The target is a histidine phosphatase family protein from Mesorhizobium. Its site is a patch of aromatic and methionine side chains, contributed by helices and loops and bordered by charged residues.

Target sequence: MLARLTMIASGATQAMRKGRFPSDEGLEPRALDRAGALAVSLRRADRVWTSPALAARQTAEALGLEATVEPLLGEQDFGRWAGKGFEEVQAEDPEGMAAWFADADAAPHGGESLAAVARRGAALMERLAGESGHTIAVTHAVPIRAAMLHVLGAPLSSVWKIDIEPLSLTEFRSDGRRWVLHASGVVVAG

Starting minibinder, 64 residues: MSSDFMIYYIIFVSPESLLEAIRDEGYDDVLALVSRIFEASSSRTEAFNKVIENAEELREKLAQ

Predicted complex (target, then binder):
Amino acid sequence: MLARLTMIASGATQAMRKGRFPSDEGLEPRALDRAGALAVSLRRADRVWTSPALAARQTAEALGLEATVEPLLGEQDFGRWAGKGFEEVQAEDPEGMAAWFADADAAPHGGESLAAVARRGAALMERLAGESGHTIAVTHAVPIRAAMLHVLGAPLSSVWKIDIEPLSLTEFRSDGRRWVLHASGVVVAG
Amino acid sequence: MSSDFMIYYIIFVSPESLLEAIRDEGYDDVLALVSRIFEASSSRTEAFNKVIENAEELREKLAQ
């Protein structure tokens, strides 16, 4: 039996619309419609999990999924940068912004480093490797990027080379010993 | 549309999706500037910094 994990990127949020660091905003109205359209194309799952973030829970609901909240799927915690614009943070803390780009262990905002997000993603995937069946996990771009890098054994600095579109699907498979990236950037035909 | 919106796309989504959004809104002058930034950039960090450096010009072009 093969373990299967489909990570779904949450729909577009008001943070995206305003160009701000995530601060637990909800989905914009068009994202709700687009998630509804995706619902008809999803494979059945034996387990459905969601990030605790509002946008992820709204995405799961719009997909017609009854999801259990899984804290390990949460959005990166941006600490005191949450809700701020990028120009604002760059003006206030240019060295912090530079460190955030350059160093996966940096947490200049006081929240989570990228490495911390990657560690909790890896822990979740290790838990799932022993489970047969299909898990759908509604989460966010950064956790998905980190999961991909973990599976590939790639350096976390490669996070900036991965594109994750809202509502895209990323699929992983495991035989109980290791994960492989099976598909990425899957856009559902409507 | 703002410079912060563009930066969000560069960081959390994709440069290609940003260019498409700019083109769909009909901001030809903005599209040209952002395309040159991407062509001159070897990384998202460099693209981010160039958008910041050009934020005033981008705001002016967006305002017409």

Nothing here is measured: every structure and outcome comes from computation.

The binder's first helix lays Ile7, Tyr8, Ile11 and Phe12 around target Phe86. Binder Ser14 and Ser17 hydrogen-bond to target Glu165, while helix 4 reaches target Met97, Phe101 and Trp160. Each variant is compared with the parent sequence, meaning the best design up to that point.

Val13 to Asn with Ser14 to Asn is predicted to be strongly destabilizing for binding. In the parent, Val13 ends helix 1 against target Met16 and Glu165, and loop residue Ser14 rests on target Asp163. The variant has no reliable placement. Lost nonpolar contact or a disturbed serine hydrogen bond could each be responsible.

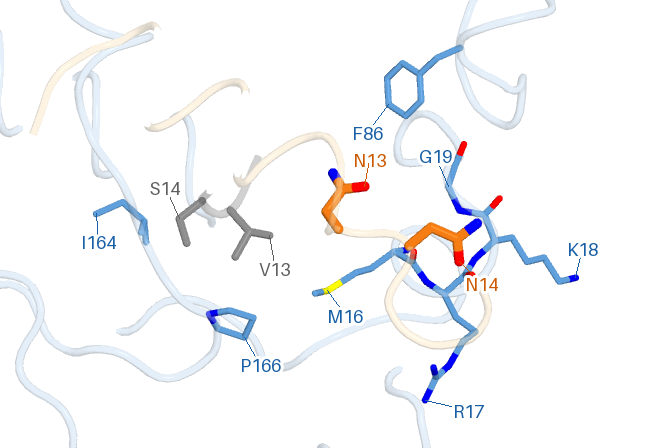
Val13 to Asn and Ser14 to Asn overlaid on the parent pose, with old side chains gray, new ones orange, and target residues including Met16 and Pro166 blue. Dashes in these pictures mark polar contacts in a single prediction; the discussion ignores those that don't recur across predictions.

The Phe48 to Leu substitution sharply reduces predicted affinity. From helix 4, Phe48 lies against target Gln90, Met97 and Phe101, and with leucine no dependable complex emerges. Leucine is still hydrophobic, so the ring's reach or flat shape probably matters.

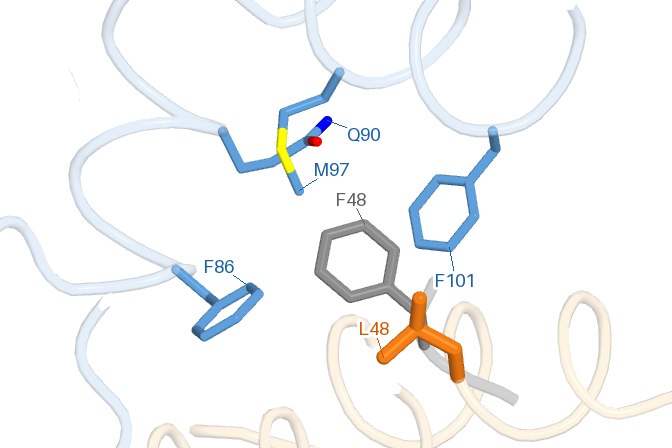
Phe48 to Leu beside target Phe86, Gln90, Met97 and Phe101.

Given Phe12 to Ile and Ala55 to Thr, expected binding is greatly diminished. Phe12 fills a pocket of target Pro22, Phe78, Phe86, Trp100 and Val142, whereas Ala55 in helix 4 only grazes target Glu87. The missing ring is the likelier cause, but the pose is uncertain and neither substitution is isolated.

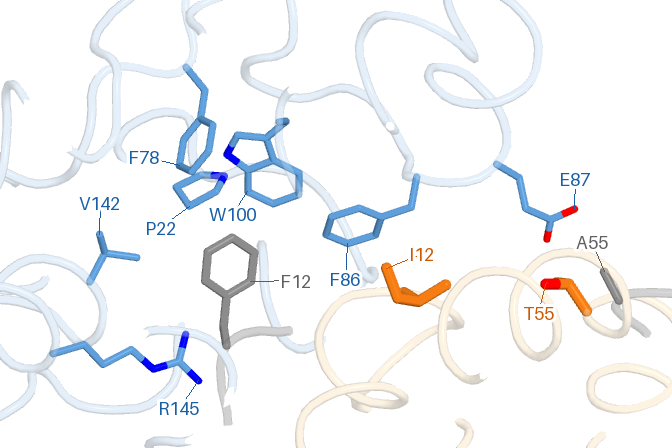
Phe12 to Ile and Ala55 to Thr on the parent pose, with target Phe78, Phe86, Glu87 and Trp100.

Phe12 to Tyr with Val13 to Pro likely makes a far poorer binder than the parent. No trustworthy pose shows why. Tyrosine would bring a hydroxyl into a mostly nonpolar pocket, and proline could distort the end of helix 1.

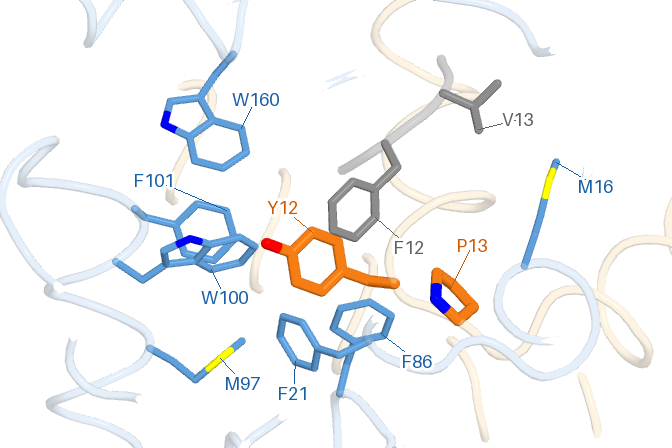
Phe12 to Tyr and Val13 to Pro on the parent pose, with target Met16, Phe86 and Trp100.

Ile7 to Leu with Ser14 to Arg is modelled as a much weaker binder, with no settled position on the target. The first substitution reshapes a hydrophobic contact with target Phe86. The second replaces a small hydrogen-bonding group with a long cation, which may fit poorly despite the nearby target acids Asp163 and Glu165.

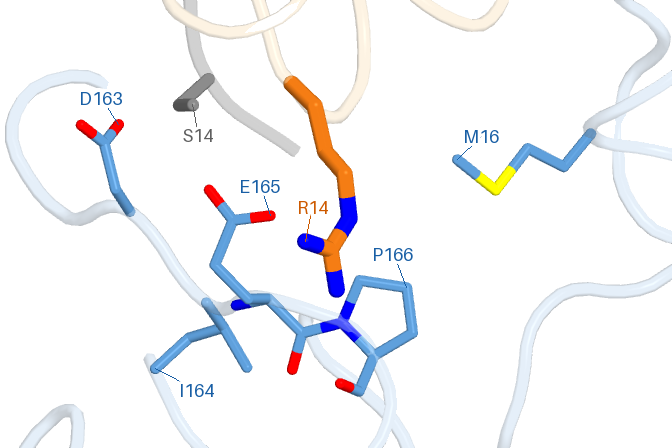
Ser14 to Arg on the parent pose, near target Asp163 and Glu165.

Ile11 to Glu with Phe12 to Glu is computed to destabilize binding severely. Ile11 normally nestles among target Phe86, Trp100, Phe101 and Trp160, next to the pocket holding binder Phe12. The variant cannot be placed reliably, plausibly because burying two carboxylates costs more than target Arg145 could repay.

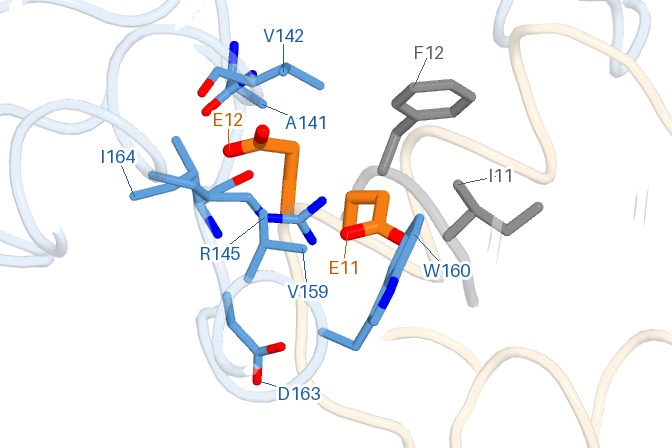
Ile11 to Glu and Phe12 to Glu on the parent pose, with target Val142, Arg145 and Trp160.

Phe5 to Gly with Ile7 to Thr greatly lowers predicted affinity and leaves the pose unresolved. The parent residues touch target Arg17 and Phe86, respectively. Both substitutions remove nonpolar surface, and both may loosen helix 1.

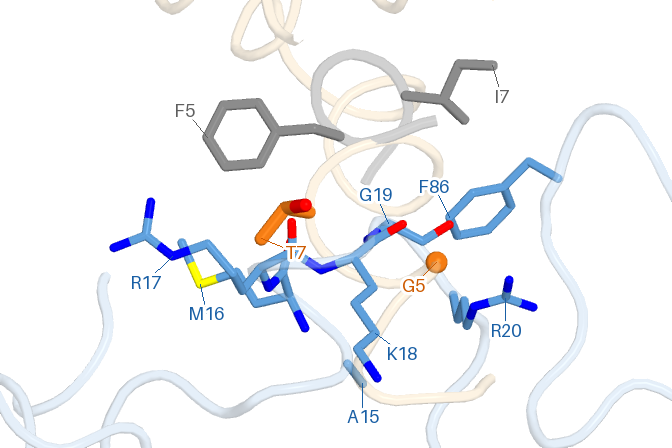
Phe5 to Gly and Ile7 to Thr on the parent pose, with target Arg17 and Phe86.

With Ser17 to His, binding is expected to fall steeply. Ser17, in helix 2, hydrogen-bonds to target Glu165. A bulky imidazole may be unable to reproduce that geometry, although there is no convincing pose to check.

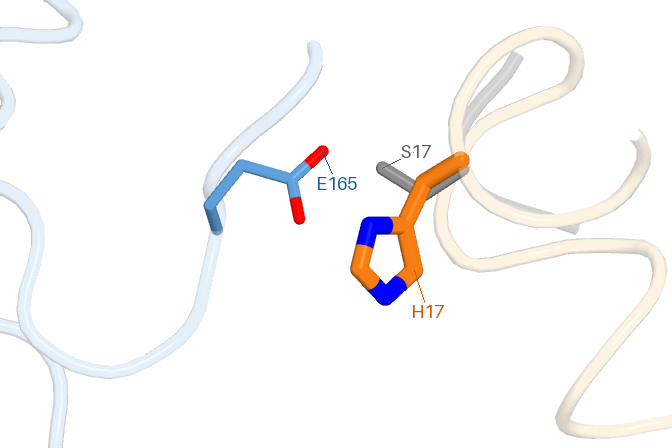
Ser17 to His on the parent pose, beside target Glu165.

Ile7 to Leu alone likely gives a far better binder, and it becomes the parent sequence. Leucine still touches target Phe86, but its neighbors adjust: binder Phe48 trades target Gln90 for Phe86, and binder Ile11 loses its contact with that ring. Moving the side-chain branch away from the backbone may improve both fit and helix stability. This also points to Arg14 as the liability in the earlier pairing.

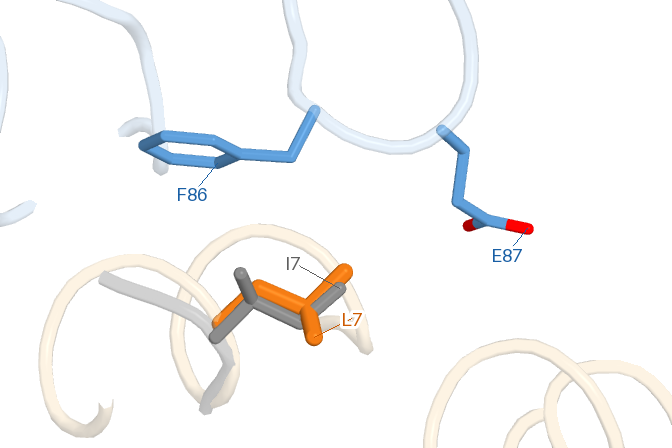
Ile7 to Leu beside target Phe86 and Glu87.

Asp4 to Ala yields a much weaker predicted binder than this new parent. Early in helix 1, Asp4 sits against target Gly19 and Gly85 and hydrogen-bonds to the backbone of target Phe86 and Glu87. Alanine merely brushes target Lys18, Gly19 and Phe86. The backbone bonds apparently outweigh any repulsion between the aspartate and target Glu87.

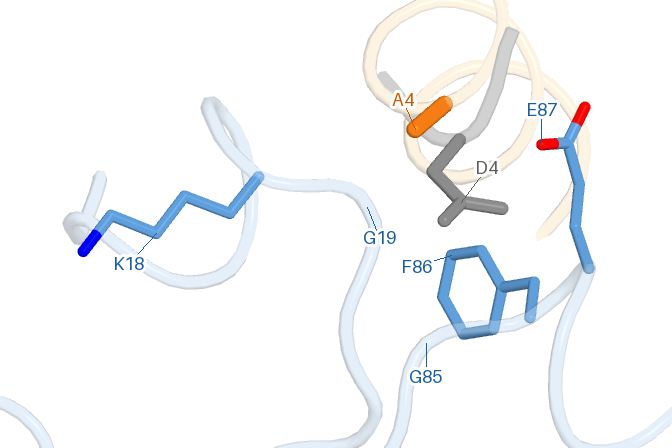
Asp4 to Ala with target Gly19, Gly85, Phe86 and Glu87.

Phe5 to Glu with Thr45 to Glu is predicted to stabilize binding, and both are carried forward. Glu5 keeps the contact with target Arg17 and adds a salt bridge to it. In helix 4, Glu45 leans on target Phe101 as threonine did. Binder Ile11 also regains target Phe86, while binder Ile52 loses target Glu87. The salt bridge is an appealing explanation, but the two substitutions are not tested separately.

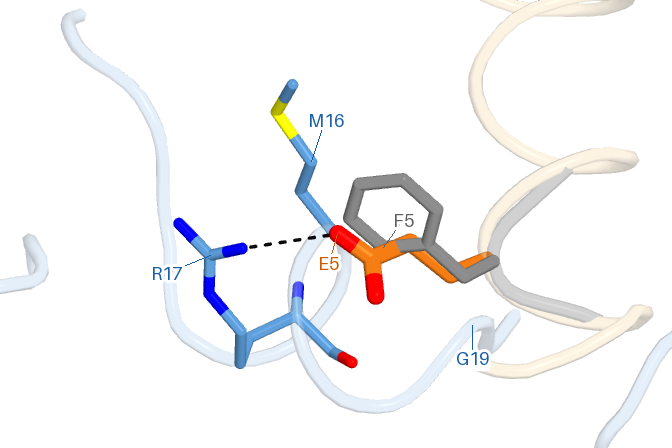
Phe5 to Glu with target Met16, Arg17 and Gly19.

The Tyr8 to Ile substitution cuts computed affinity drastically. In the current parent, Tyr8 spans target Ala15, Met16 and Phe86. Isoleucine gives no credible pose, perhaps because a short, branched side chain cannot bridge that gap.

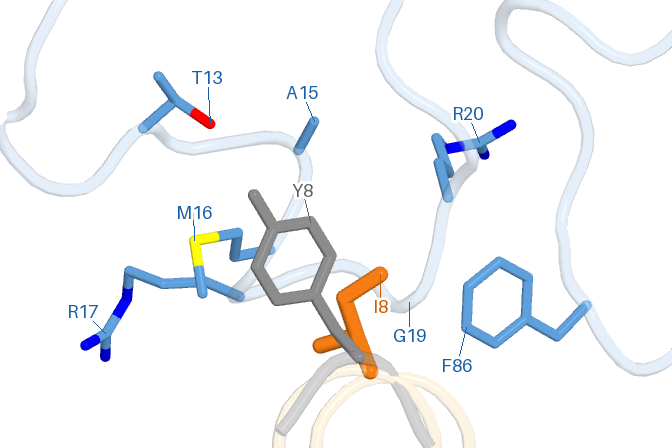
Tyr8 to Ile with target Ala15, Met16 and Phe86.

Given Ser3 to Val and Arg44 to Lys, expected binding improves, and both join the parent sequence. At the start of helix 1, valine replaces a hydrogen bond to target Glu87 with a packing contact. In helix 4, lysine keeps arginine's contact with target Trp160, its salt bridge to target Asp163 and its proximity to like-charged target Arg145. Binder Val13 picks up target Met16, and binder Ile11 again loses target Phe86. These small shifts do not clearly explain the gain.

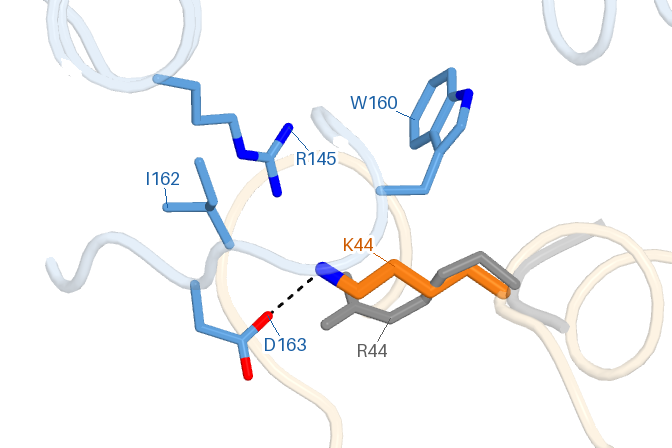
Arg44 to Lys with target Arg145, Trp160 and Asp163.

Ser14 to Tyr likely produces a far poorer binder. Tyrosine still touches target Asp163, but the hydrogen bond to target Glu165 disappears. Consistent with the asparagine and arginine variants, this loop seems to need a small, precisely placed hydroxyl.

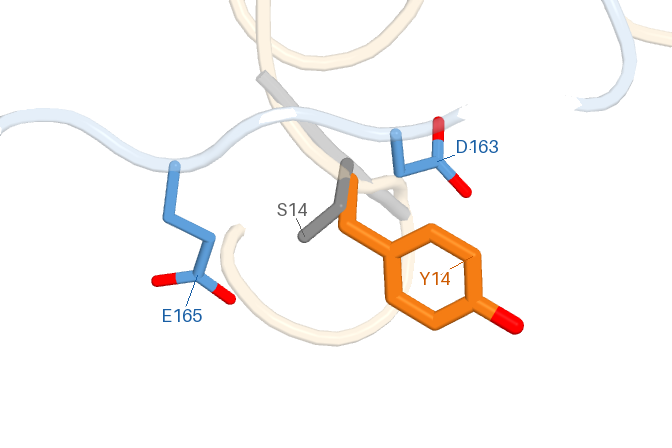
Ser14 to Tyr beside target Asp163 and Glu165.

Tyr8 to Arg with Ile52 to Phe is modelled as a weaker binder. Arg8 retains target Met16 and Phe86, exchanges Ala15 for Gly19, and hydrogen-bonds to the backbone of target Arg20. In helix 4, Phe52 keeps target Gln90 and adds Glu87, while binder Phe12 gains target Trp100. The contacts alone do not account for the decline, though losing the tyrosine ring may contribute.

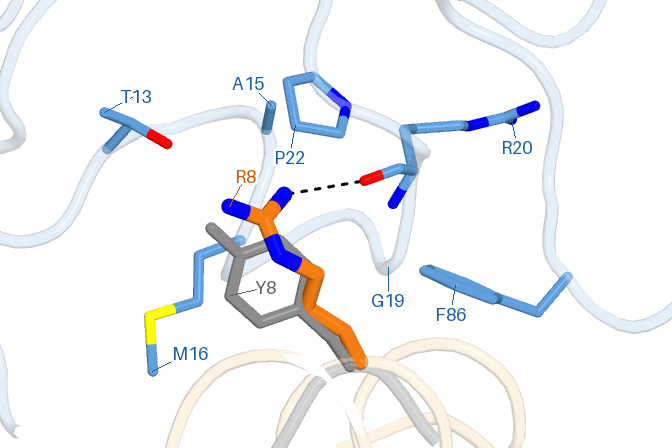
Tyr8 to Arg with target Met16, Gly19, Arg20 and Phe86.

Asp4 to Ser is computed to destabilize binding. Serine hydrogen-bonds to target Glu87 but gives up aspartate's backbone bonds and packing. Retaining a polar link may be why it fares less badly than alanine did.

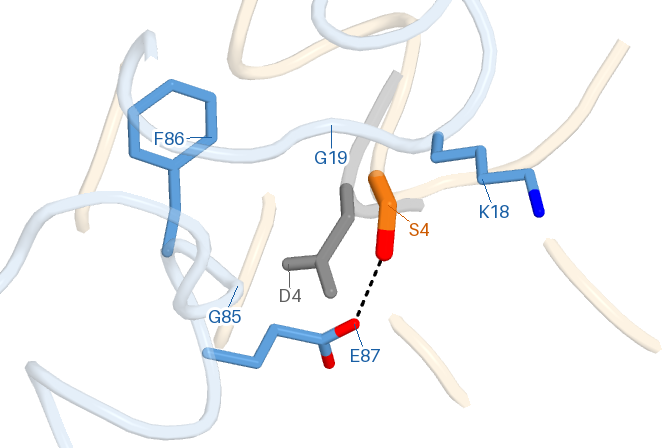
Asp4 to Ser with target Gly85, Phe86 and Glu87.

Leu7 to Lys with Tyr8 to Ile greatly reduces predicted affinity, leaving no well-defined complex. Lysine would put a charge where leucine meets target Phe86. However, Ile8 is already damaging alone, so the lysine's own cost is unknown.

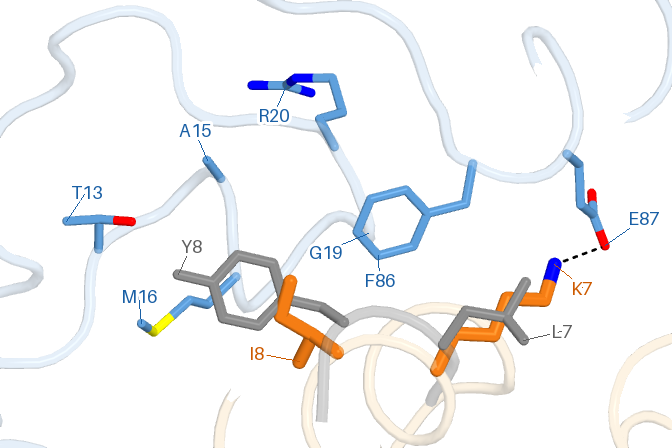
Leu7 to Lys and Tyr8 to Ile with target Met16, Phe86 and Glu87.

With Glu5 to Trp and Phe12 to Lys, expected binding is much diminished. Trp5 touches target Arg17 without a salt bridge. Lys12 forfeits the ring's contacts with target Phe21, Pro22, Phe78, Phe86 and Val142, and puts a positive charge near target Arg145. Both changes plausibly hurt.

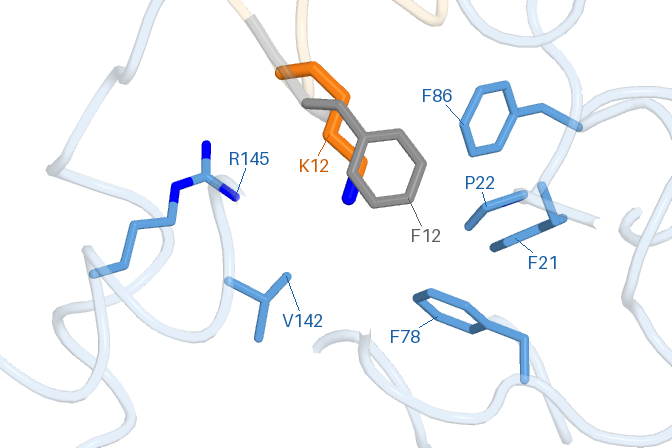
Phe12 to Lys with target Phe21, Phe78, Phe86 and Arg145.

The best design overall carries Ser3 to Val, Phe5 to Glu, Ile7 to Leu, Arg44 to Lys and Thr45 to Glu. It is predicted to bind far better than the start, with a confidently modelled interface.

Final sequence: MSVDEMLYYIIFVSPESLLEAIRDEGYDDVLALVSRIFEASSSKEEAFNKVIENAEELREKLAQ

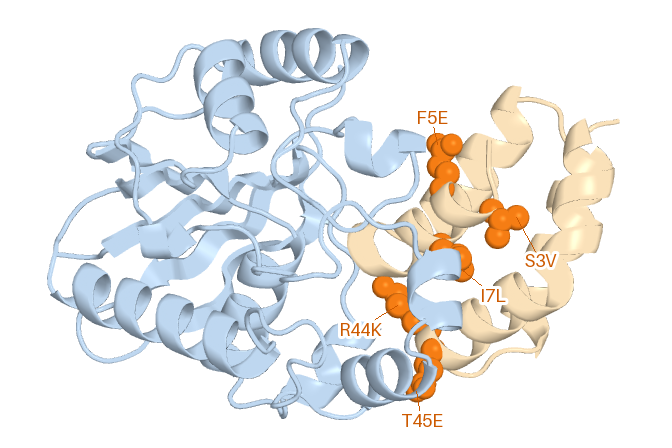
The final complex, with the target pale blue, the binder pale orange, and side chains that differ from the start as orange spheres.

Against this target, the predictions favor a well-fitted hydrophobic center on the binder: Leu7 on target Phe86, aromatic rings at Tyr8, Phe12 and Phe48, and nonpolar Ile11 beside the target's tryptophans. Around it they favor short polar anchors, with Asp4 bonding to the backbone of target Phe86 and Glu87, and Ser14 and Ser17 bonding to target Glu165. At the rim, Glu5 facing target Arg17 and Lys44 facing target Asp163 supply complementary charges, although their support, like that for Val3 and Glu45, comes only from paired substitutions. The predictions disfavor swapping the central rings for smaller aliphatic groups, putting charges at positions 11 and 12, enlarging the two serines, or trimming Asp4.